The surface covered here belongs to CheY, a chemotaxis protein from Geobacteraceae. It combines a largely hydrophobic helix face with neighboring loops that carry several aspartates, a lysine and a proline. The binder is a nanobody, and numbering runs sequentially along each chain rather than following an antibody scheme.

Target: MGGNFVVKRRVLIVDDTADIRLMLRYLIERENYEIVAEAADGVEAVERFFECRPDITIMDIDLPFKSGVQAAREILSRNGGARIIFCSGTAKHQELSELGSGGELPSFIRKPFLPAQLYRAMDMQC

Starting nanobody: QVQLVESGGGSVQAGGSLRLSCAASGYTFRGYVNAWFRQAPGKGDERVAVIMEYVGFTNYADSVKGRFTISQDNAKNTVYLQMNSLKPEDTALYYCASYDPAGSSSGKRNWGQGTQVTVSS

Folding the sequences together gives this model.
Amino acid sequence: MGGNFVVKRRVLIVDDTADIRLMLRYLIERENYEIVAEAADGVEAVERFFECRPDITIMDIDLPFKSGVQAAREILSRNGGARIIFCSGTAKHQELSELGSGGELPSFIRKPFLPAQLYRAMDMQC
Amino acid sequence: QVQLVESGGGSVQAGGSLRLSCAASGYTFRGYVNAWFRQAPGKGDERVAVIMEYVGFTNYADSVKGRFTISQDNAKNTVYLQMNSLKPEDTALYYCASYDPAGSSSGKRNWGQGTQVTVSS
Repeated sequence: MGGNFVVKRRVLIVDDTADIRLMLRYLIERENYEIVAEAADGVEAVERFFECRPDITIMDIDLPFKSGVQAAREILSRNGGARIIFCSGTAKHQELSELGSGGELPSFIRKPFLPAQLYRAMDMQC
Repeated sequence: QVQLVESGGGSVQAGGSLRLSCAASGYTFRGYVNAWFRQAPGKGDERVAVIMEYVGFTNYADSVKGRFTISQDNAKNTVYLQMNSLKPEDTALYYCASYDPAGSSSGKRNWGQGTQVTVSS
């Protein structure tokens, strides 16, 4: 009986567009996940990450003040185990490859995306 | 150039219905974030409804939830707002907005000029 407990994975969503954050919350909360924080820019993203310590961060690249790549670099420099999934309409592979401490690139989902693409990226295991 | 043209506005008695249309030219609504806004006299803009058809997502302002329905027809490149059970406080200029989420860093949105809805008691 005690083995039937399922712990929801804790998610931070970062996007500068409020309606996109609402859409992400809708898709993510339908599954076995919990949104623990939201951020609208890269400075906020770093702050919320260390405040809430999420299991997964869904990160837009094109953010005001600090780009998602810059925010991810800062997060990974302080927490090399952080799991970041980029969700953006633009990506430069060179910039993303520079984040690959431990030898693997962060996951990337190009907008517009199908829900299955998001869920597949989120379900990848350590 | 991208253009959004609204139609379907007019005058209606309270309790009535109207259907607004927003037709796009110069691009397709598929894959875009599409929304209806309204501006009542002396008030700021209110986002009434949003649709991201490619993920099956819609959301509504609390003031219209259960009464209004946003939908999208990709073949006609048109976004609709079905407005039922209209109230005098729904009187406003209604306009659509659209943007490509792939270019979201630009913040550029395409706006229509609007169609007037007047609801009399």

At the outset, the nanobody's CDR2 lies across the target's helix from D19 to L27, its CDR3 reaches target T17 and K111, and its framework R47 forms a salt bridge with target D19. All structures and binding outcomes here are computed, not measured. Substitutions are always in the binder, and each step is compared with the baseline, the best design so far.

## Step 1: G56->A + Y99->H

The predicted consequence of G56->A + Y99->H is preserved binding. H99 rests against target T17 as the tyrosine did, while A56 gives up the glycine's faint touch on target Y26. Binder A102 picks up target K111, without evident benefit. The baseline stays.

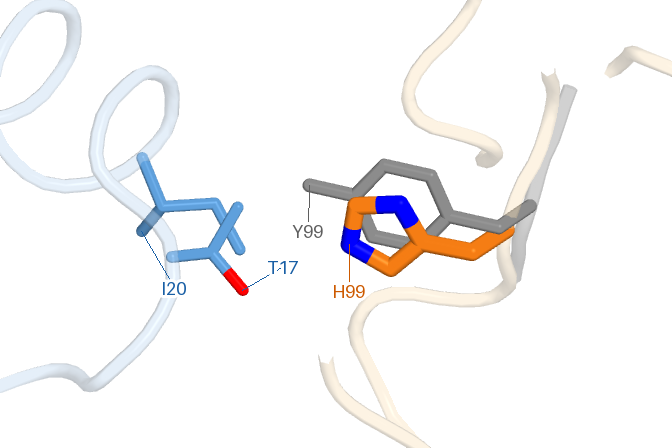
Y99->H near target T17 and I20, with the old side chain gray, the new one orange and target residues blue. In every panel, a dashed line is a polar contact in that particular model; the description keeps to bonds found in a majority of the models.

## Step 2: Y99->L + S105->R

Benchmarked against the baseline, Y99->L + S105->R ranks about equally for predicted binding. L99 nearly lets go of target T17, whereas the long R105 reaches target D62, L63 and P64, where serine only grazed D62. Binder Y54 also gains target F113. Gains and losses may cancel, and neither substitution is kept.

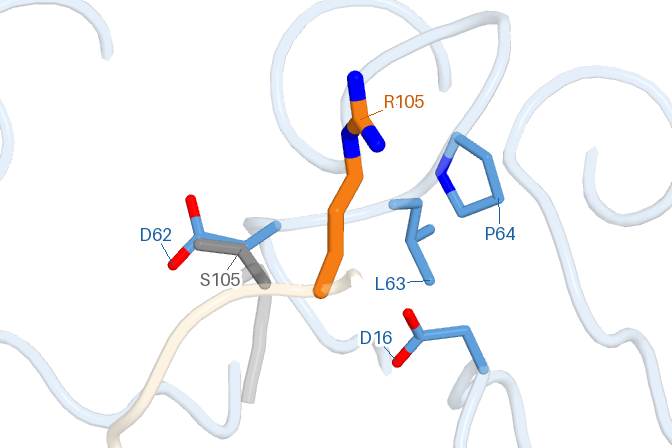
S105->R with target D16, D62, L63 and P64.

## Step 3: Y54->W + F57->W + S105->R

Following Y54->W + F57->W + S105->R, the nanobody is predicted to bind more strongly. Y54 sat against target P112, and the larger W54 extends to M23 and F113, a hydrophobic patch that plausibly suits an indole. W57 keeps the phenylalanine's contacts with target L22, M23 and Y26. R105 forms a salt bridge and a backbone hydrogen bond with target D62. No substitution can take sole credit, and all three enter the baseline.

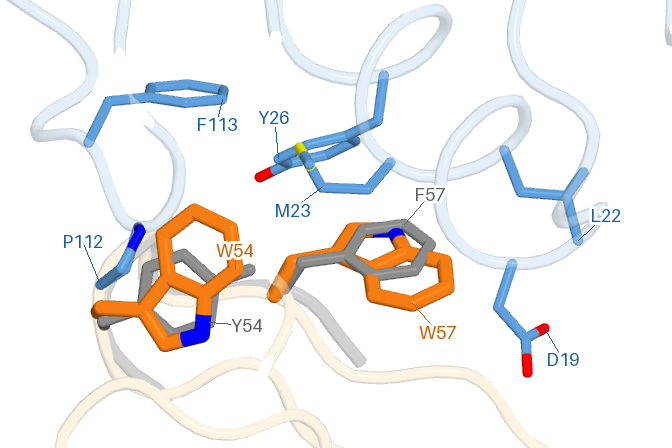
F57->W and Y54->W with target D19, L22, M23, Y26, P112 and F113.

## Step 4: Y32->H + E53->D

Y32->H + E53->D appears beneficial to predicted binding. Neither position holds a steady target contact before or after, although binder R105 now also meets target D16. An indirect effect on loop shape is possible, but the contacts do not establish a cause. Both are carried forward.

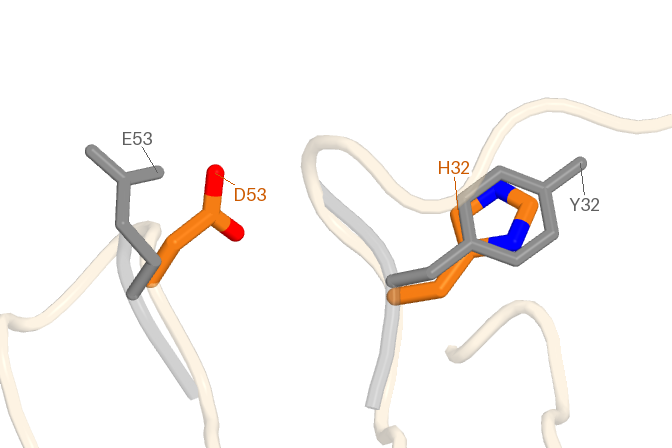
Y32->H and E53->D, with no target residue close enough to draw.

## Step 5: M52->L + W57->L + G103->S

The M52->L + W57->L + G103->S variant binds much worse in the prediction. M52 spanned target D19, I20 and M23, but the branched L52 retains only M23. L57 keeps the tryptophan's partners with less surface, and S103 loses a faint contact with target T90. Binder V50 leaves target D19, and W54 leaves I20 and F113. New contacts elsewhere, including a hydrogen bond from binder Y99 to target D19, apparently cannot offset the looser CDR2 packing. The baseline stands.

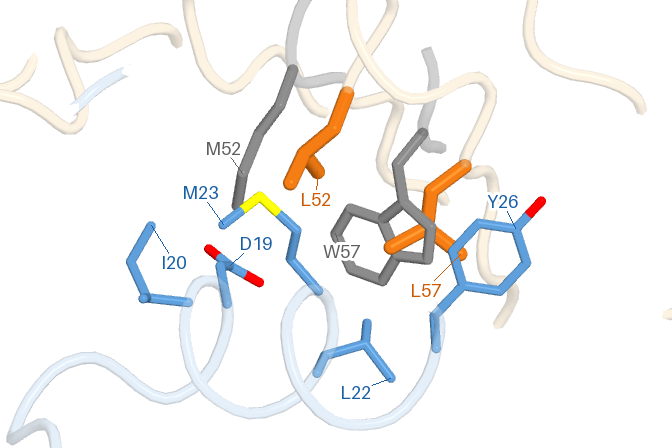
W57->L and M52->L with target D19, I20, L22, M23 and Y26.

## Step 6: N59->W + P101->L + S104->I

The computed consequence of N59->W + P101->L + S104->I is weakened binding. W59 settles against target L22, which asparagine only brushed, but L101 keeps target K111 while losing the proline's contact with P112. I104 remains peripheral, and binder R105 loses target D16. Proline's rigid ring may help position CDR3, though this step cannot isolate that. Nothing is kept.

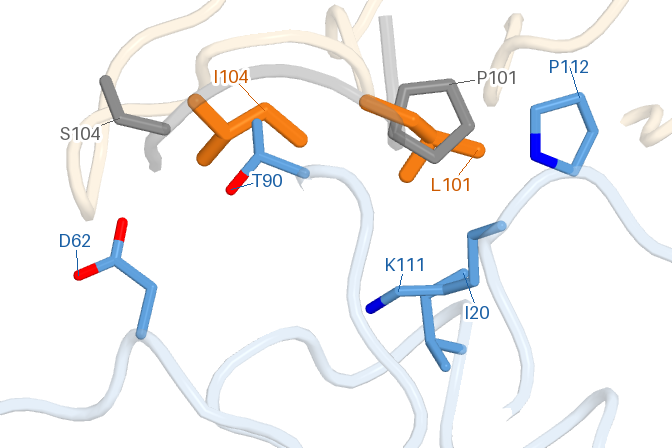
P101->L and S104->I with target I20, D62, T90, K111 and P112.

## Step 7: W54->M + W57->T

Against the baseline, W54->M + W57->T ranks far lower for predicted binding. The variant cannot be placed reliably on the target, so its contacts are unknown. The tryptophans covered target I20, L22, M23, Y26, P112 and F113, and a slender methionine with a small polar threonine probably buries too little of that surface. Both tryptophans stay.

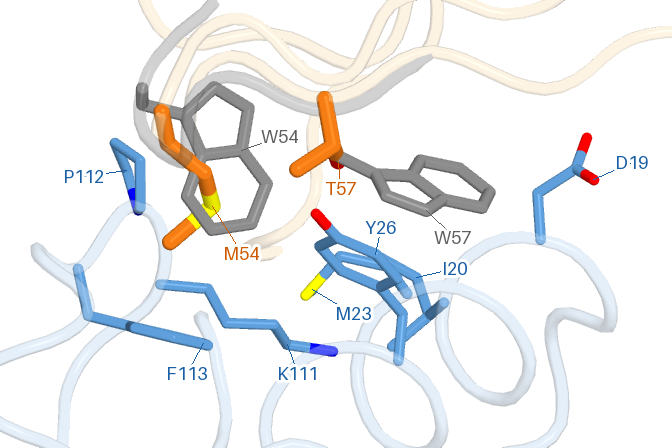
W54->M and W57->T, laid onto the earlier design's pose, with target D19, I20, M23, Y26, K111, P112 and F113.

## Step 8: V50->I + A102->G

Following V50->I + A102->G, the nanobody is expected to bind about as strongly as before. I50 meets target D19 just as valine did. A102 only skimmed target G89, T90, K111 and P112, and glycine still skims G89 and K111, so the missing methyl seems to matter little. The baseline is unchanged.

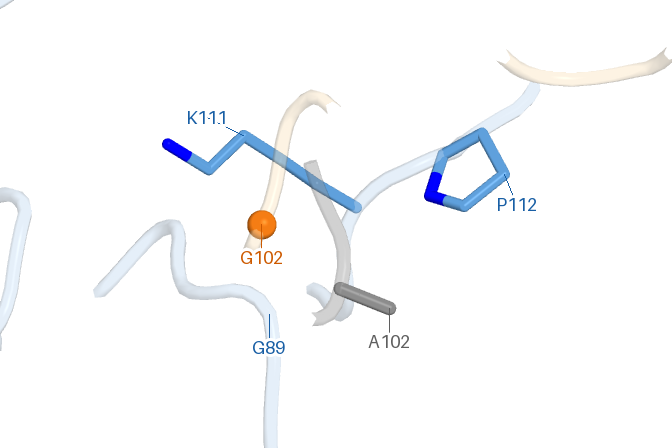
A102->G with target G89, K111 and P112.

## Step 9: P101->I + S104->T + R105->K

P101->I + S104->T + R105->K appears strongly detrimental to predicted binding. I101 trades target P112 for I20, while binder W54 loses I20 and M23, suggesting that the isoleucine crowds it. K105 forms salt bridges with target D16 and D60 but lacks the arginine's backbone hydrogen bond to D62 and its reach to L63 and P64. T104 drifts out of contact. Despite the new charge pairs, the variant is dropped.

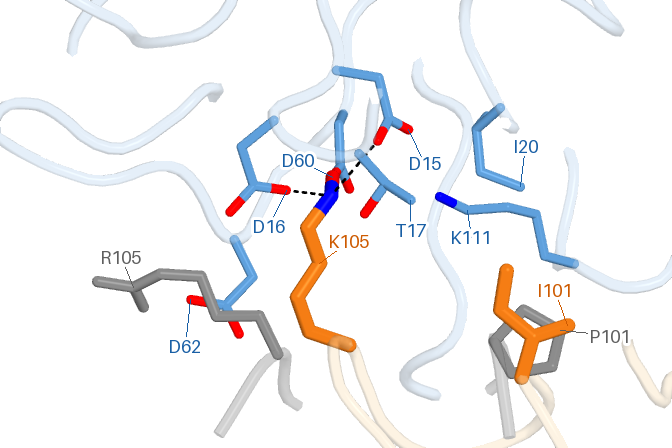
R105->K and P101->I with target D15, D16, T17, I20, D60, D62 and K111.

## Step 10: N59->S + Y99->V

The N59->S + Y99->V variant is predicted to bind much worse. S59 brushes target L22 much as asparagine did. Y99 lay against target T17 and hydrogen bonded to it, while the short V99 does neither, and binder W54 loses target I20. Leucine nearly lost T17 in step 2 with no net penalty, so that contact alone may not explain the drop. The baseline holds.

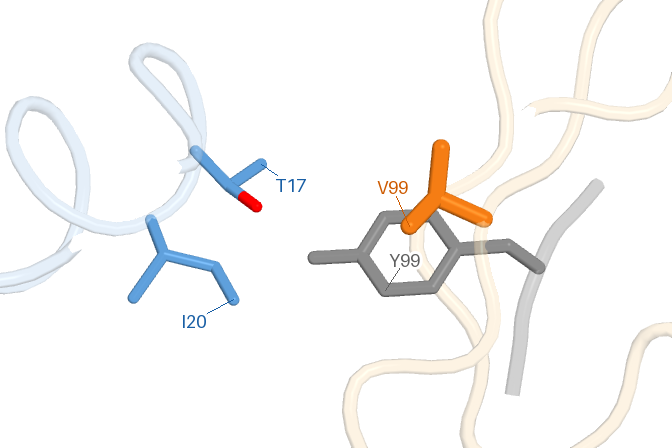
Y99->V with target T17 and I20.

## Step 11: R30->S + G103->I

The modelled consequence of R30->S + G103->I is essentially preserved binding. Position 30 has no steady target contact with either residue, and I103 loses only the glycine's slight touch on target T90. Both positions seem to lie outside the working interface. Neither substitution is adopted.

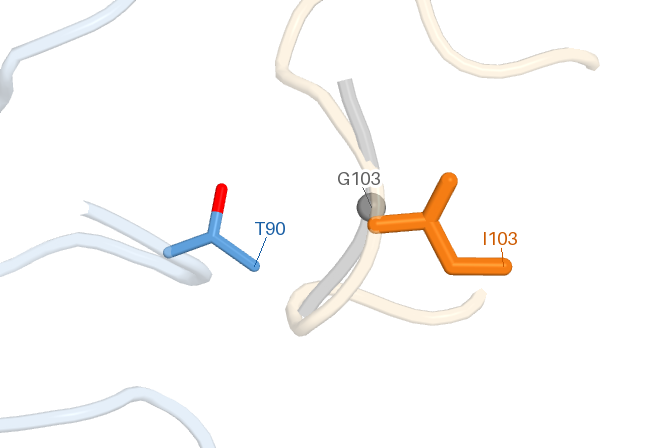
G103->I with target T90.

## Step 12: G56->D + R109->Y

Benchmarked against the baseline, G56->D + R109->Y ranks higher for predicted binding. D56, like the glycine, has no steady target contact. Y109 just reaches target D19, where arginine made no lasting contact, and binder R105 loses target D16. These small shifts do not explain the gain. Both substitutions join the baseline.

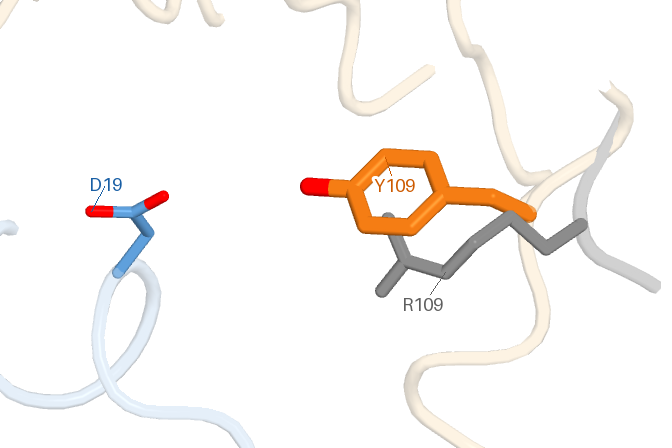
R109->Y with target D19.

## Step 13: G31->I + A102->N + S104->T

Following G31->I + A102->N + S104->T, predicted binding is much weaker. I31 presses against target P112, which glycine only grazed. N102 swaps the alanine's light, scattered contacts for target G89, and T104 loses its faint ones. Meanwhile binder P101 loses target P112, W54 loses I20 and V55 loses L27. Added bulk near P112 may push the nanobody out of its seat. The variant is set aside.

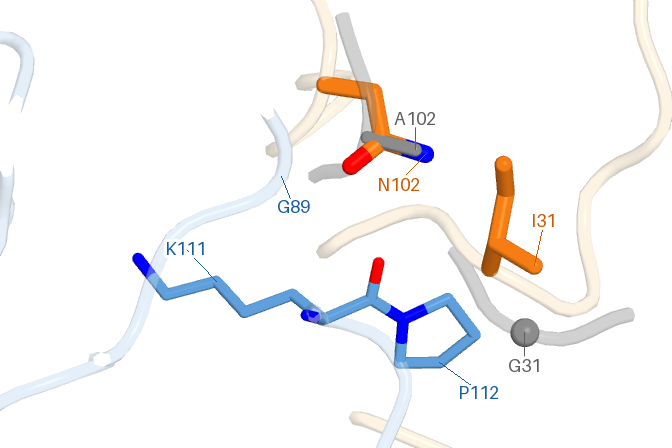
A102->N and G31->I with target G89, K111 and P112.

## Step 14: M52->F + R105->I + G107->A

M52->F + R105->I + G107->A appears detrimental to computed binding. F52 keeps the methionine's partners, target D19, I20 and M23, yet binder W54 loses I20 and P101 loses P112, perhaps because the rigid ring displaces its neighbors. R105 only grazes target D62 in this baseline, and I105 loses even that. A107 skims target T17 as glycine did. None is carried forward.

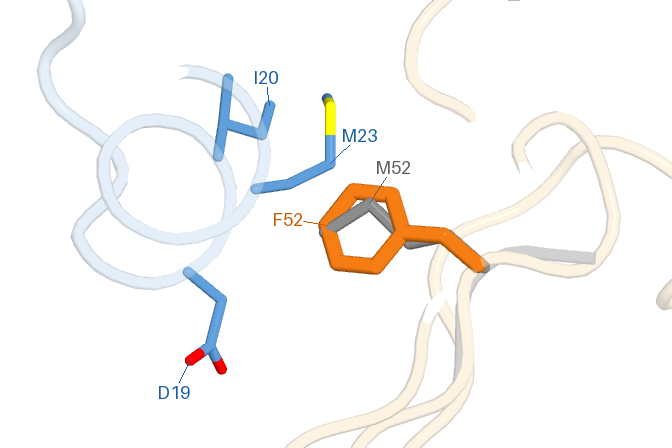
M52->F with target D19, I20 and M23.

## Step 15: W57->Y + P101->D + S106->H

The W57->Y + P101->D + S106->H variant is expected to bind much worse. Y57 retains target L22, M23 and Y26. D101 forms a salt bridge with target K111, but gives up the proline's packing against K111 and P112 and puts a negative charge beside target D15. H106 loses the serine's hydrogen bond to target D16. Repulsion and the lost bond are plausible causes, and the baseline stays.

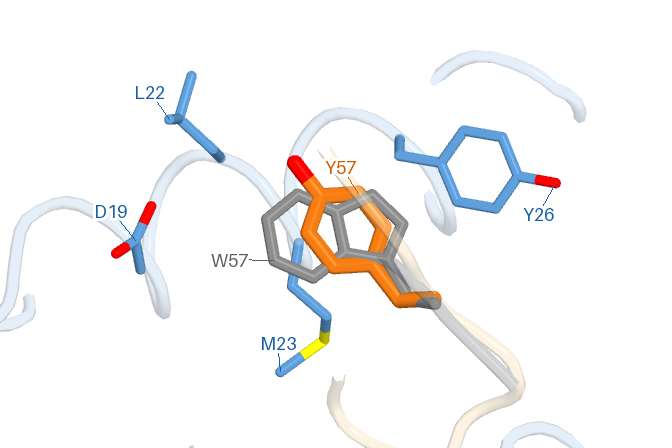
W57->Y with target D19, L22, M23 and Y26.

## What this target wants

The best design overall comes from step 12 and carries Y32->H + E53->D + Y54->W + G56->D + F57->W + S105->R + R109->Y. It ranks far above the start for predicted binding, with a confidently modelled interface.

Final nanobody: QVQLVESGGGSVQAGGSLRLSCAASGYTFRGHVNAWFRQAPGKGDERVAVIMDWVDWTNYADSVKGRFTISQDNAKNTVYLQMNSLKPEDTALYYCASYDPAGSRSGKYNWGQGTQVTVSS

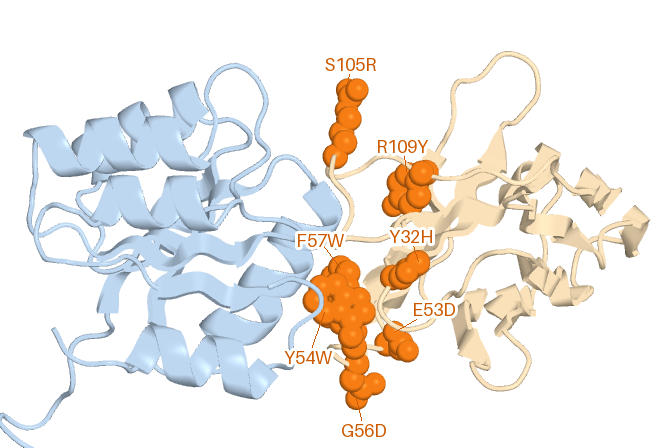
The whole final complex, with the target pale blue, the binder pale orange and side chains that differ from the start as orange spheres.

The predictions favor a hydrophobic CDR2. Binder W54 bridges target I20, M23, P112 and F113, while W57 covers L22, M23 and Y26. Beside them, flexible M52 fits against target D19, I20 and M23, and V55 meets M23, L27, F113 and P115.

Around that core, they favor binder R47 paired with target D19, valine or isoleucine at 50, proline at 101 against target K111 and P112, and a small hydrogen-bonding serine at 106 for target D16. Tyrosine at 99, or possibly histidine, maintains contact with target T17. Arginine at 105 is retained, though its contact with target D62 ends up faint, and the gains involving binder positions 32, 53, 56 and 109 remain unexplained.

The predictions disfavor shrinking both tryptophans, adding bulk near target P112 and placing an acid near target D15. Every variant that replaces binder M52 or P101, or pulls W54 off target I20, ranks lower, although each carries several substitutions. In these models, new salt bridges do not make up for disturbed hydrophobic packing.